# Editing an antibody against a HicB family antitoxin

The target was a toxin-antitoxin system HicB family antitoxin from the Terrabacteria group.

Target sequence: MSEKKRFLLRIDPRVYAAIEKWAADDLRSVNAQMEYVLSEALKRAGRYPRPRPAEEASEGRASDDGAPPDGDA

Starting antibody Fv, numbered sequentially along each chain: VH: QVQLQQSGAEVKKPGSSVKVSCKASGGSISDGPISWVRQAPGQGLEWMGGIDVFLDTTNYAQKFQGRVTITADESTSTAYMELSSLRSEDTAVYYCAQVSKRGGGLYYWGKGTLVTVSS VL: SYVLTQPPSASGTPGQRVAISCSGSNSNKKIINAHWYQQLPGAAPKLLIYSNSKRPSGVPDRFSGSNSGTSASLAISRLQSEDEADYYCAAYDTSLDSLVFGGGTKVTVL

Folding the sequences together gives this model.
């Protein structure tokens, strides 16, 4: 499993509870559900990182993981 | 719509392994988390673990940790569950099931794969 | 580990209401969202209720669900012969990353 970016998130407890309920419905951890929701929001905004041309222009370059898109917070 | 097609029934000896496949058609295995659920004859449903292909994560029920491996191949839209060190009590129907793209529980179910473990 | 307890059986006559309980036992853990699955004889399970009370498309409104925190309930109103099946509650523990099924309830239509 690829290493993921870690950071501290401070959010409204009601928003957290809503995401927790959503995660329980979708059979995900809260962390996974947050990542899914953020990824979907980026797609709708046209900001989701592309697997290859959008992130890196080099050919044959080895990635250190097949990991989540860049998400520096 | 989405259909989950599972591999055929298998008969296995104790101590061996089995690998069951689950191919999604009409949708993608990356559209929602996939779970593997088994049911021994005359018994209830038992969750074994799952995979989220979109997020590249797996999770396993504690009972099966170390014996079960769940994988996927996006190019063939197929998920796999491998159970090792089989015992007679592993005789069961093994289902794959998927959360729909809209969410909300295990909406799509395969028809199940009977695995019989006998000496 | 976390256990969901259901009665092993329930019965009613056509037109009656049948209710099935689902309670957390070992930790008094909250059931955040209950799911319910119907399994007809010889068939794969079918999602009946999610998010405690929501019905997927195609599930009749005579199936309803509720959740009081540590106990969930499925109700079948206007019971019909085709409702004779096994019913399983389930809940996903987001902290343990695990789905738990109840033991199942066989509903018999008399």
């Amino acid at each position: 499993m690829s290493e993921k970016k870690r950071f501290l998130l401070r959010i409204d407890p009601r928003v957290y509870a809503a995401i927790e309920k959503w995660a329980a419905d979708d059979l995900r951890s809260v962390n996974a559900q947050m990542e899914y929701v953020l990824s979907e929001a980026l797609k709708r905004a046209g900001r989701y990182p592309r697997p290859r041309p959008a992130e890196e222009a080099s050919e044959g370059r080895a990635s250190d993981d097949g990991a989540p898109p860049d998400g520096d917070a | 719509q989405v259909q989950l097609q599972q591999s055929g029934a298998e008969v296995k000896k104790p101590g061996s392994s089995v690998k069951v496949s689950c191919k999604a058609s009409g949708g993608s295995i990356s559209d929602g988390p996939i779970s593997w659920v088994r049911q021994a004859p005359g018994q209830g449903l038992e969750w074994m673990g799952g995979i989220d292909v979109f997020l590249d994560t797996t999770n396993y029920a504690q009972k099966f940790q170390g014996r079960v491996t769940i994988t996927a191949d996006e190019s063939t839209s197929t998920a796999y569950m491998e159970l090792s060190s089989l015992r007679s009590e592993d005789t069961a129907v093994y289902y794959c099931a998927q959360v729909s793209k809209r969410g909300g529980g295990l909406y799509y179910w395969g028809k199940g794969t009977l695995v019989t473990v006998s000496s | 580990s976390y256990v969901l307890t259901q009665p092993p059986s329930a019965s009613g006559t056509p037109g009656q209401r049948v209710a099935i309980s689902c309670s957390g036992s070992n930790s008094n853990k909250k059931i955040i969202n209950a799911h319910w699955y119907q399994q007809l004889p010889g068939a794969a399970p079918k999602l009946l209720i999610y998010s405690n009370s929501k019905r997927p498309s195609g599930v009749p409104d005579r199936f309803s669900g509720s959740n009081s925190g540590t106990s969930a309930s499925l109700a079948i109103s206007r019971l019909q012969s085709e409702d004779e099946a096994d019913y399983y509650c389930a809940a996903y523990d987001t902290s343990l990353d695990s789905l738990v099924f109840g033991g199942g309830t066989k509903v018999t239509v008399l």

Every structure and every effect on binding described here was predicted by computer rather than measured.

## Around target residues D25 to Y36

Step 1 combined H:T58F, H:L106F and L:D97W (H: and L: mark the heavy and light chains; target residues have no prefix). H:T58 had no stable contact, H:L106 in CDR-H3 rested on L27, and L:D97 in CDR-L3 hydrogen-bonded to the S29 backbone. The result was a predicted loss, so the starting design stayed. No reliable pose emerged, though larger rings may have crowded this target loop.

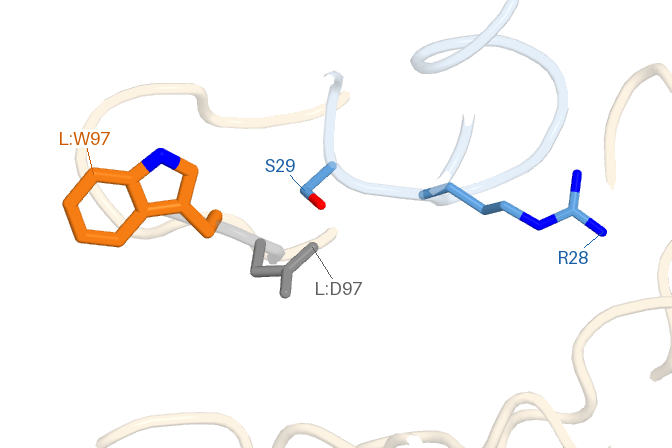
L:D97W overlaid on the earlier pose near R28 and S29, with the old side chain gray, the new one orange and target residues blue. Dashes in these pictures mark polar contacts in a single prediction; some don't hold up in repeat predictions, and the text doesn't count them.

Step 2 paired H:L55F with L:Y50F. H:L55 in CDR-H2 lay against the helical residues A32, E35 and Y36, while framework residue L:Y50 grazed D25. Predicted affinity was lower, and both edits were dropped. The phenylalanines kept the same neighbors, but hydrogen bonds from H:G105 to D25 and L:D97 to S29 disappeared, suggesting a disturbed fit.

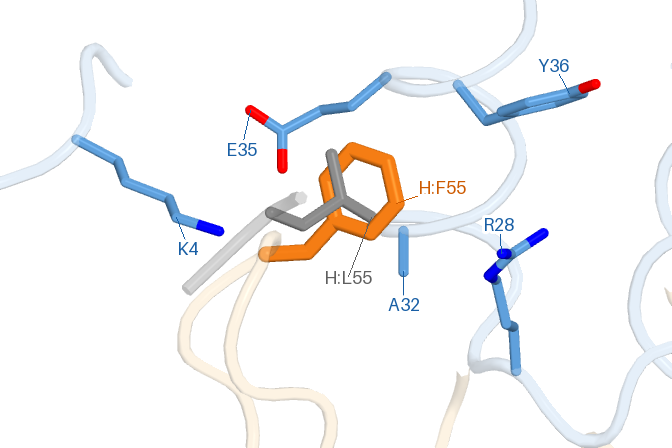
H:L55F with K4, R28, A32, E35 and Y36.

Step 3 tried H:D52N and L:S51N. H:D52 in CDR-H2 formed a salt bridge with R28, and L:S51 in CDR-L2 hydrogen-bonded to D25 through its backbone. A large predicted loss ruled the pair out. There was no dependable pose, but removing the charge opposite R28 was a plausible cause.

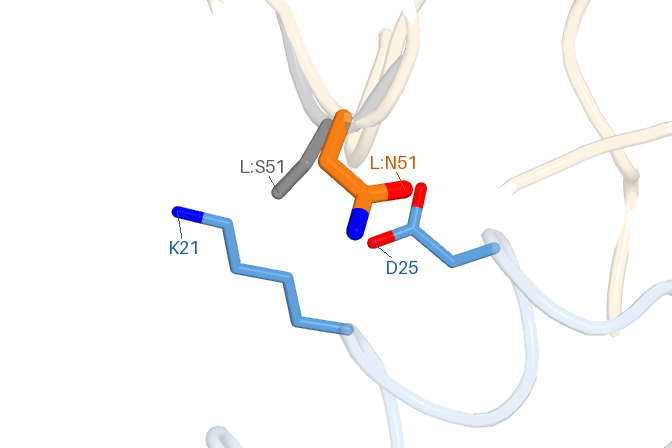
L:S51N overlaid on the earlier pose beside K21 and D25.

## CDR-H2 and the helix carrying E40 and K43

Step 4 made one edit, H:F54Y, where phenylalanine touched Y36, S39, K43 and Y48. Predicted affinity was higher, making this the best design so far. Tyrosine gave up Y48 but lay against Y36, S39, E40 and K43, and hydrogen-bonded to E40 and K43. Its hydroxyl probably suited these charged neighbors while its ring preserved the packing.

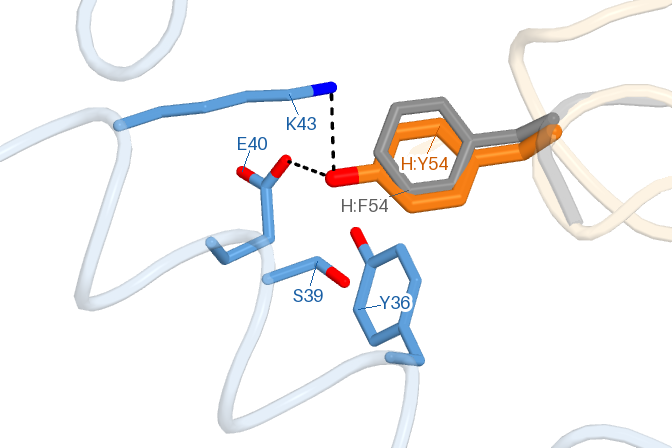
H:F54Y with Y36, S39, E40 and K43, the old binder overlaid on the new pose.

Step 5 combined H:Y54F with L:D97E, changing the tyrosine bonded to E40 and K43 and the aspartate bonded to the S29 backbone. It brought a predicted loss and was discarded. The pose moved, and both positions made contact without their hydrogen bonds. Either edit could have been responsible.

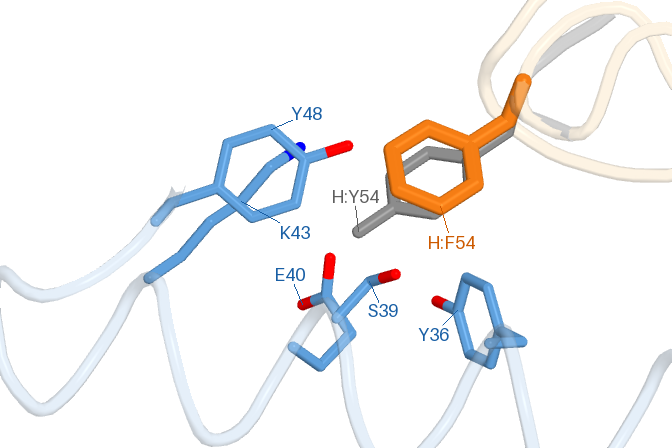
H:Y54F with Y36, S39, E40, K43 and Y48.

In step 6, H:Y54K replaced the same helix-facing ring with lysine. Predicted affinity was lower, so tyrosine stayed. Lysine lost the packing and hydrogen bonds and placed a positive charge near K43, which likely repelled it.

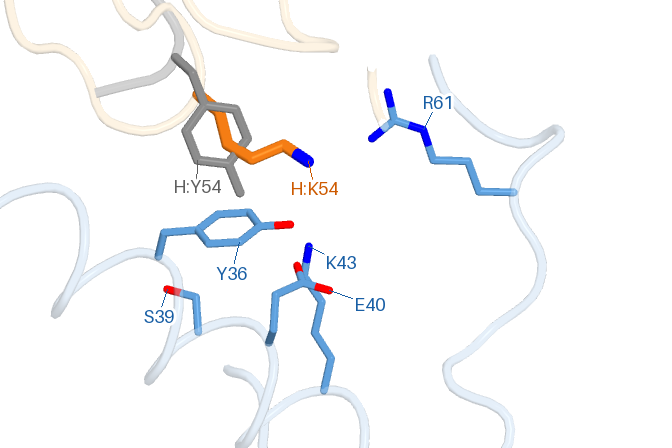
H:Y54K with Y36, S39, E40, K43 and R61.

Step 7 changed that tyrosine with H:Y54R and added H:V99P in CDR-H3, where valine touched D26 and L27. The predicted loss was large, and neither edit was kept. No trustworthy pose resulted. Arginine may have been repelled by K43, or proline may have distorted the loop backbone.

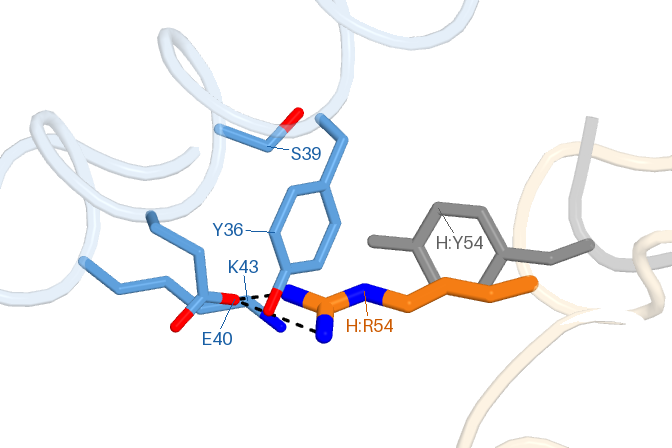
H:Y54R with Y36, S39, E40 and K43.

## CDR-L2 and CDR-H3

Step 8 tested L:R55T in CDR-L2, where arginine only brushed D70 and D72 near the target's C-terminus. Predicted affinity was essentially unchanged, and the edit was left behind. Threonine found no lasting partner, the pose shifted, and L:N33 settled against K21. The arginine's glancing contacts apparently mattered little.

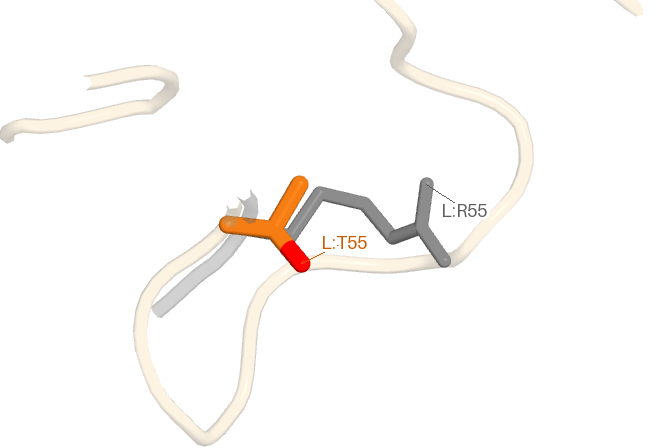
L:R55T with the old binder overlaid on the new pose and no target residue close enough to draw.

Step 9 introduced H:G103V and L:N52D. The CDR-H3 glycine grazed D26, and the CDR-L2 asparagine had no consistent contact. A predicted gain made this the best design so far. Neither new residue held a steady contact; elsewhere, L:N33 came to rest on K21 and H:G104 lost its backbone hydrogen bond to D26. These changes did not clearly explain the result.

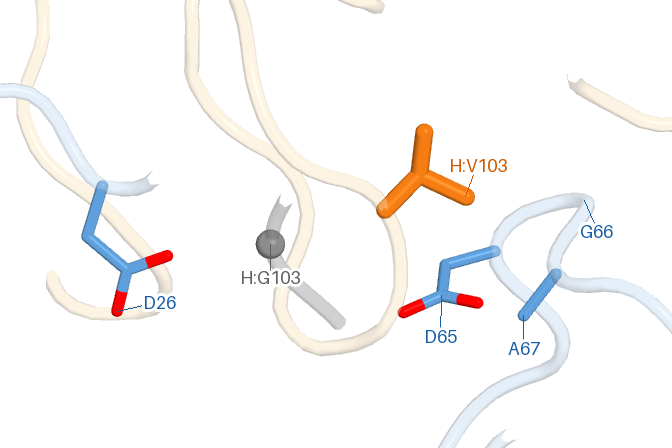
H:G103V with D26, D65, G66 and A67.

## Across the target's helices and connecting loop

Step 10 tried H:Y54F alone, removing the hydroxyl that bonded to E40 and K43. Predicted affinity was lower, and tyrosine was retained. In a shifted pose, phenylalanine still touched Y36, S39 and K43 but made neither bond. This mirrored step 4 and pointed again to the hydroxyl.

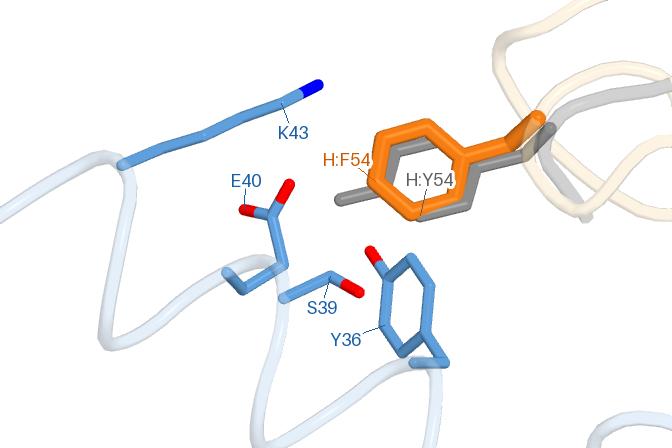
H:Y54F with Y36, S39, E40 and K43.

Step 11 joined H:D52N, at the salt bridge to R28, with H:Y108F, at a CDR-H3 position with no regular partner. The pair gave a predicted loss and was set aside. H:N52 only skimmed R28, and H:F108 remained unengaged. Asparagine resembles aspartate in shape but is neutral, so the missing charge was the likelier cause, although it was not tested alone.

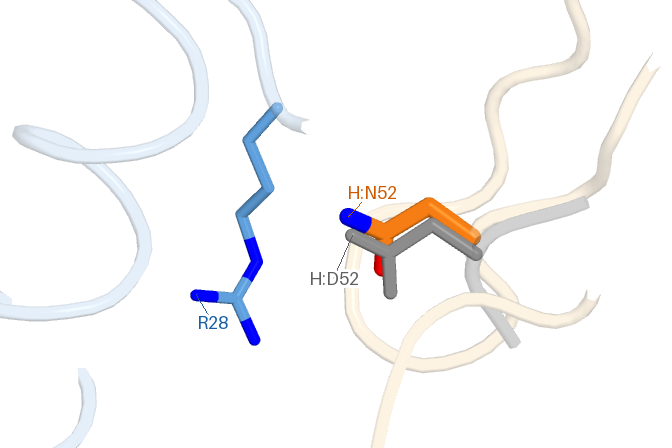
H:D52N beside R28.

Step 12, L:I32V, shortened a CDR-L1 side chain lying against E20, K21 and A24. Predicted affinity held about level, and isoleucine stayed. Valine kept K21 and A24 but lost E20, suggesting that the extra carbon contributed little.

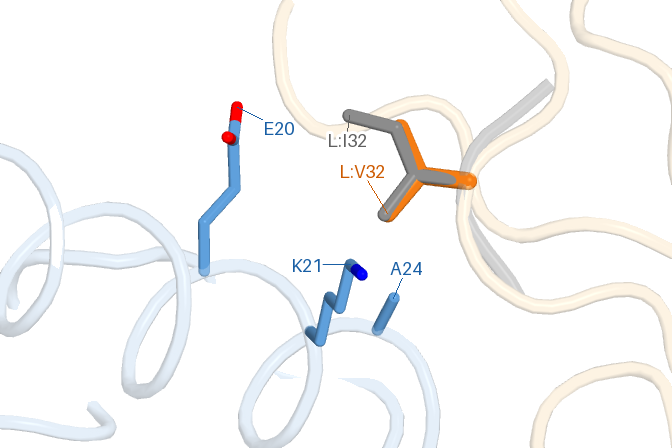
L:I32V with E20, K21 and A24.

Step 13 made H:S100G at a CDR-H3 serine with no persistent target contact. There was no appreciable predicted change, so the edit was not adopted. Glycine found no partner either, and the serine side chain seemed dispensable.

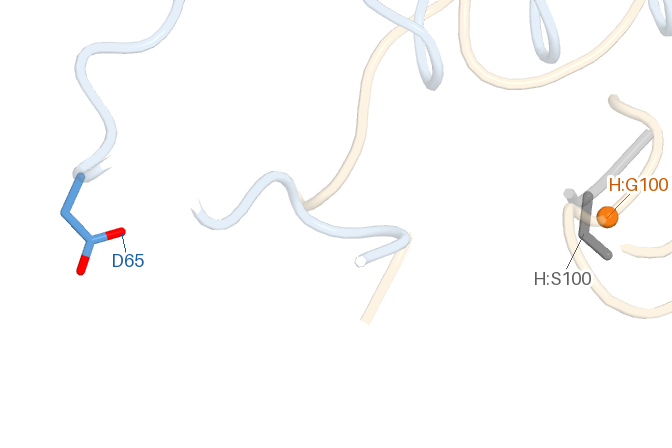
H:S100G with D65.

Step 14 combined H:Y54K, H:V99W and L:N33E. H:Y54 bonded to E40 and K43, H:V99 touched D26 and L27, and L:N33 in CDR-L1 hydrogen-bonded to D25 and the K21 backbone. Predicted affinity was far lower, and all were dropped. Without a credible pose, the causes were uncertain: lysine near K43 and glutamate near D25 would each face a like charge, and tryptophan may have been too bulky.

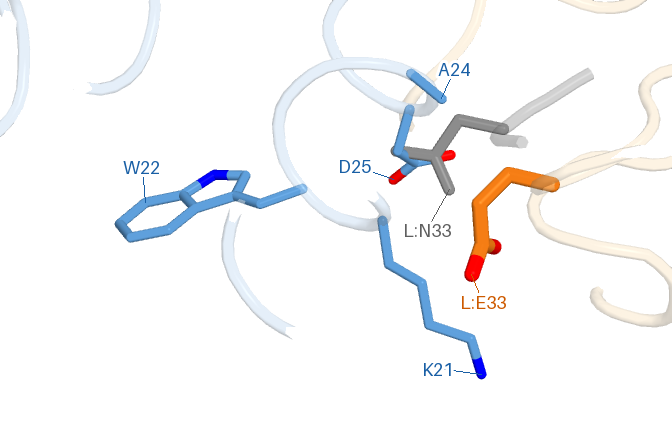
L:N33E with K21, W22, A24 and D25.

Step 15 brought in H:P33Q, H:L55Y and H:Y107L. H:P33 in CDR-H1 rested on R28, H:L55 covered A32, E35 and Y36, and H:Y107 had no stable contact. The set was rejected after a large predicted loss. H:Q33 touched L27 instead, H:Y55 met R28 and Y36 and bonded to the Y36 backbone, and H:L107 stayed unengaged. Meanwhile, H:Y54 lost its packing on Y36 and S39 and its bond to E40. The new hydrogen bond apparently could not repay that disruption next door.

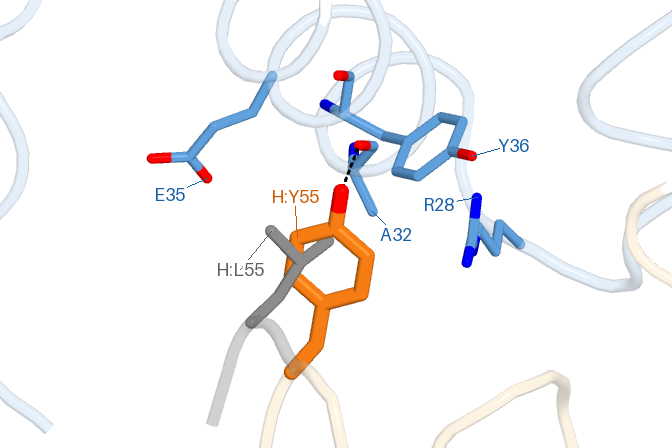
H:L55Y with R28, A32, E35 and Y36.

Step 16 tested H:D52I, H:L55I and H:Y108R, changing the salt-bridge partner of R28, the leucine on A32, E35 and Y36, and a tyrosine without steady contacts. Predicted affinity was much lower, and none carried forward. H:I52 touched R28 but could not pair with its charge, H:I55 lost Y36, and H:R108 found no partner. H:Y54 also lost E40, and L:N33 its bond to D25. The missing polar interactions probably added up.

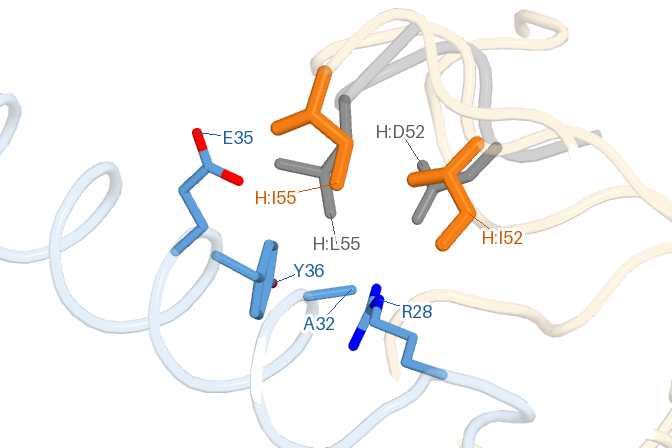
H:L55I and H:D52I with R28, A32, E35 and Y36.

## The target surface from E20 to L27

Step 17 paired H:V99N with H:L106V. Both original residues pressed against L27, and H:V99 also touched D26. A large predicted loss left the best design so far unchanged. H:N99 hydrogen-bonded to the D26 backbone, the shorter H:V106 hardly reached L27, and L:H35 no longer packed against D25. Uncovering the hydrophobic L27 likely cost more than the new bond supplied.

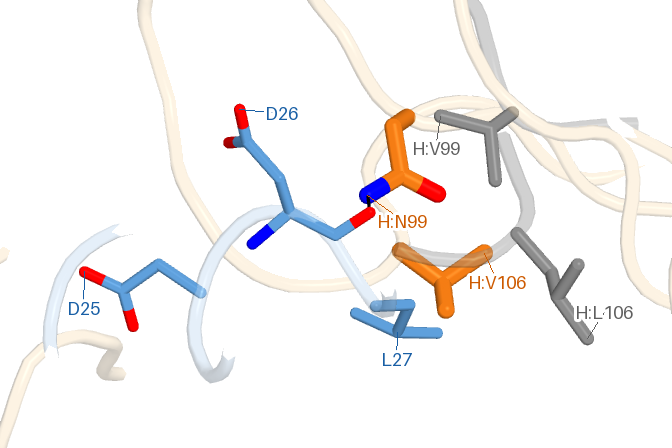
H:V99N and H:L106V with D25, D26 and L27.

Step 18 combined L:I32V, L:N33S and L:S98V. L:I32 touched E20, K21 and A24, L:N33 bonded to D25 and the K21 backbone, and L:S98 in CDR-L3 had no lasting contact. The result was a predicted gain, and all were kept. L:V32 held the same neighbors, and L:V98 remained unengaged. L:S33 lost the backbone bond but still touched K21 and bonded to D25. L:D52, carried from step 9, now formed a salt bridge with K21. The smaller CDR-L1 side chains may have made room for that pairing, but no single edit could be credited.

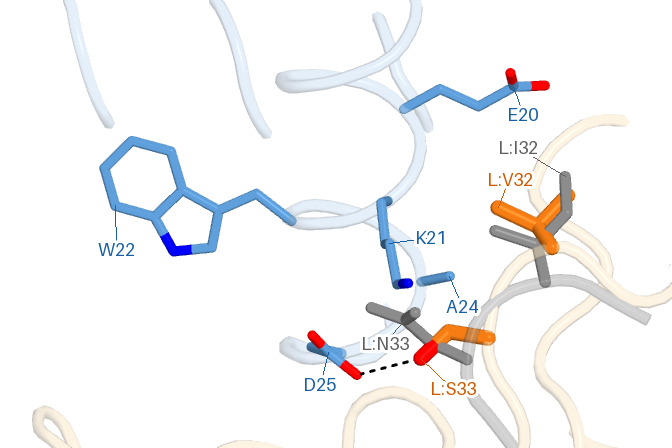
L:N33S and L:I32V with E20, K21, W22, A24 and D25.

## The whole interface

Step 18 gave the best design overall, with far higher predicted affinity than the start and a confidently modelled interface. It carried H:F54Y, H:G103V, L:I32V, L:N33S, L:N52D and L:S98V.

Final sequence: VH: QVQLQQSGAEVKKPGSSVKVSCKASGGSISDGPISWVRQAPGQGLEWMGGIDVYLDTTNYAQKFQGRVTITADESTSTAYMELSSLRSEDTAVYYCAQVSKRVGGLYYWGKGTLVTVSS VL: SYVLTQPPSASGTPGQRVAISCSGSNSNKKIVSAHWYQQLPGAAPKLLIYSDSKRPSGVPDRFSGSNSGTSASLAISRLQSEDEADYYCAAYDTSLDVLVFGGGTKVTVL

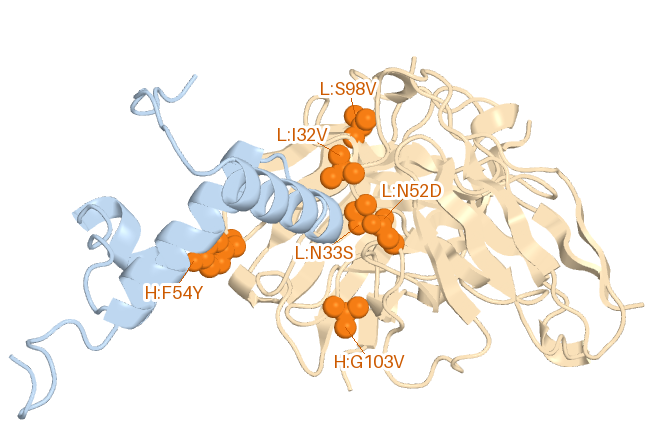
The final complex, with the target pale blue, the binder pale orange and side chains that differ from the start as orange spheres.

Along the target helix from A32 to K43, the predictions favored tyrosine at H:54, with a ring for packing and a hydroxyl for E40 and K43. This was the best-supported preference, since single edits to phenylalanine and lysine each lowered predicted affinity. Leucine was favored beside it at H:55, although its replacements always came with other edits.

At the target loop, the favored designs paired the negative H:D52 with R28, rested H:P33 against that arginine, and surrounded L27 with H:V99, H:L106, L:Y92 and L:L99, while L:D97 bonded to the S29 backbone. On the helix from E20 to D25, they offered isoleucine or valine at L:32, hydrogen bonds to D25 from L:S33, L:H35 and L:S51, and an acidic partner for K21 at L:52.

The predictions argued against a positive charge near K43 and, less directly, against neutralizing the partner of R28 or changing the size and polarity of the side chains around L27. They favored new polar contacts that left the existing packing largely intact.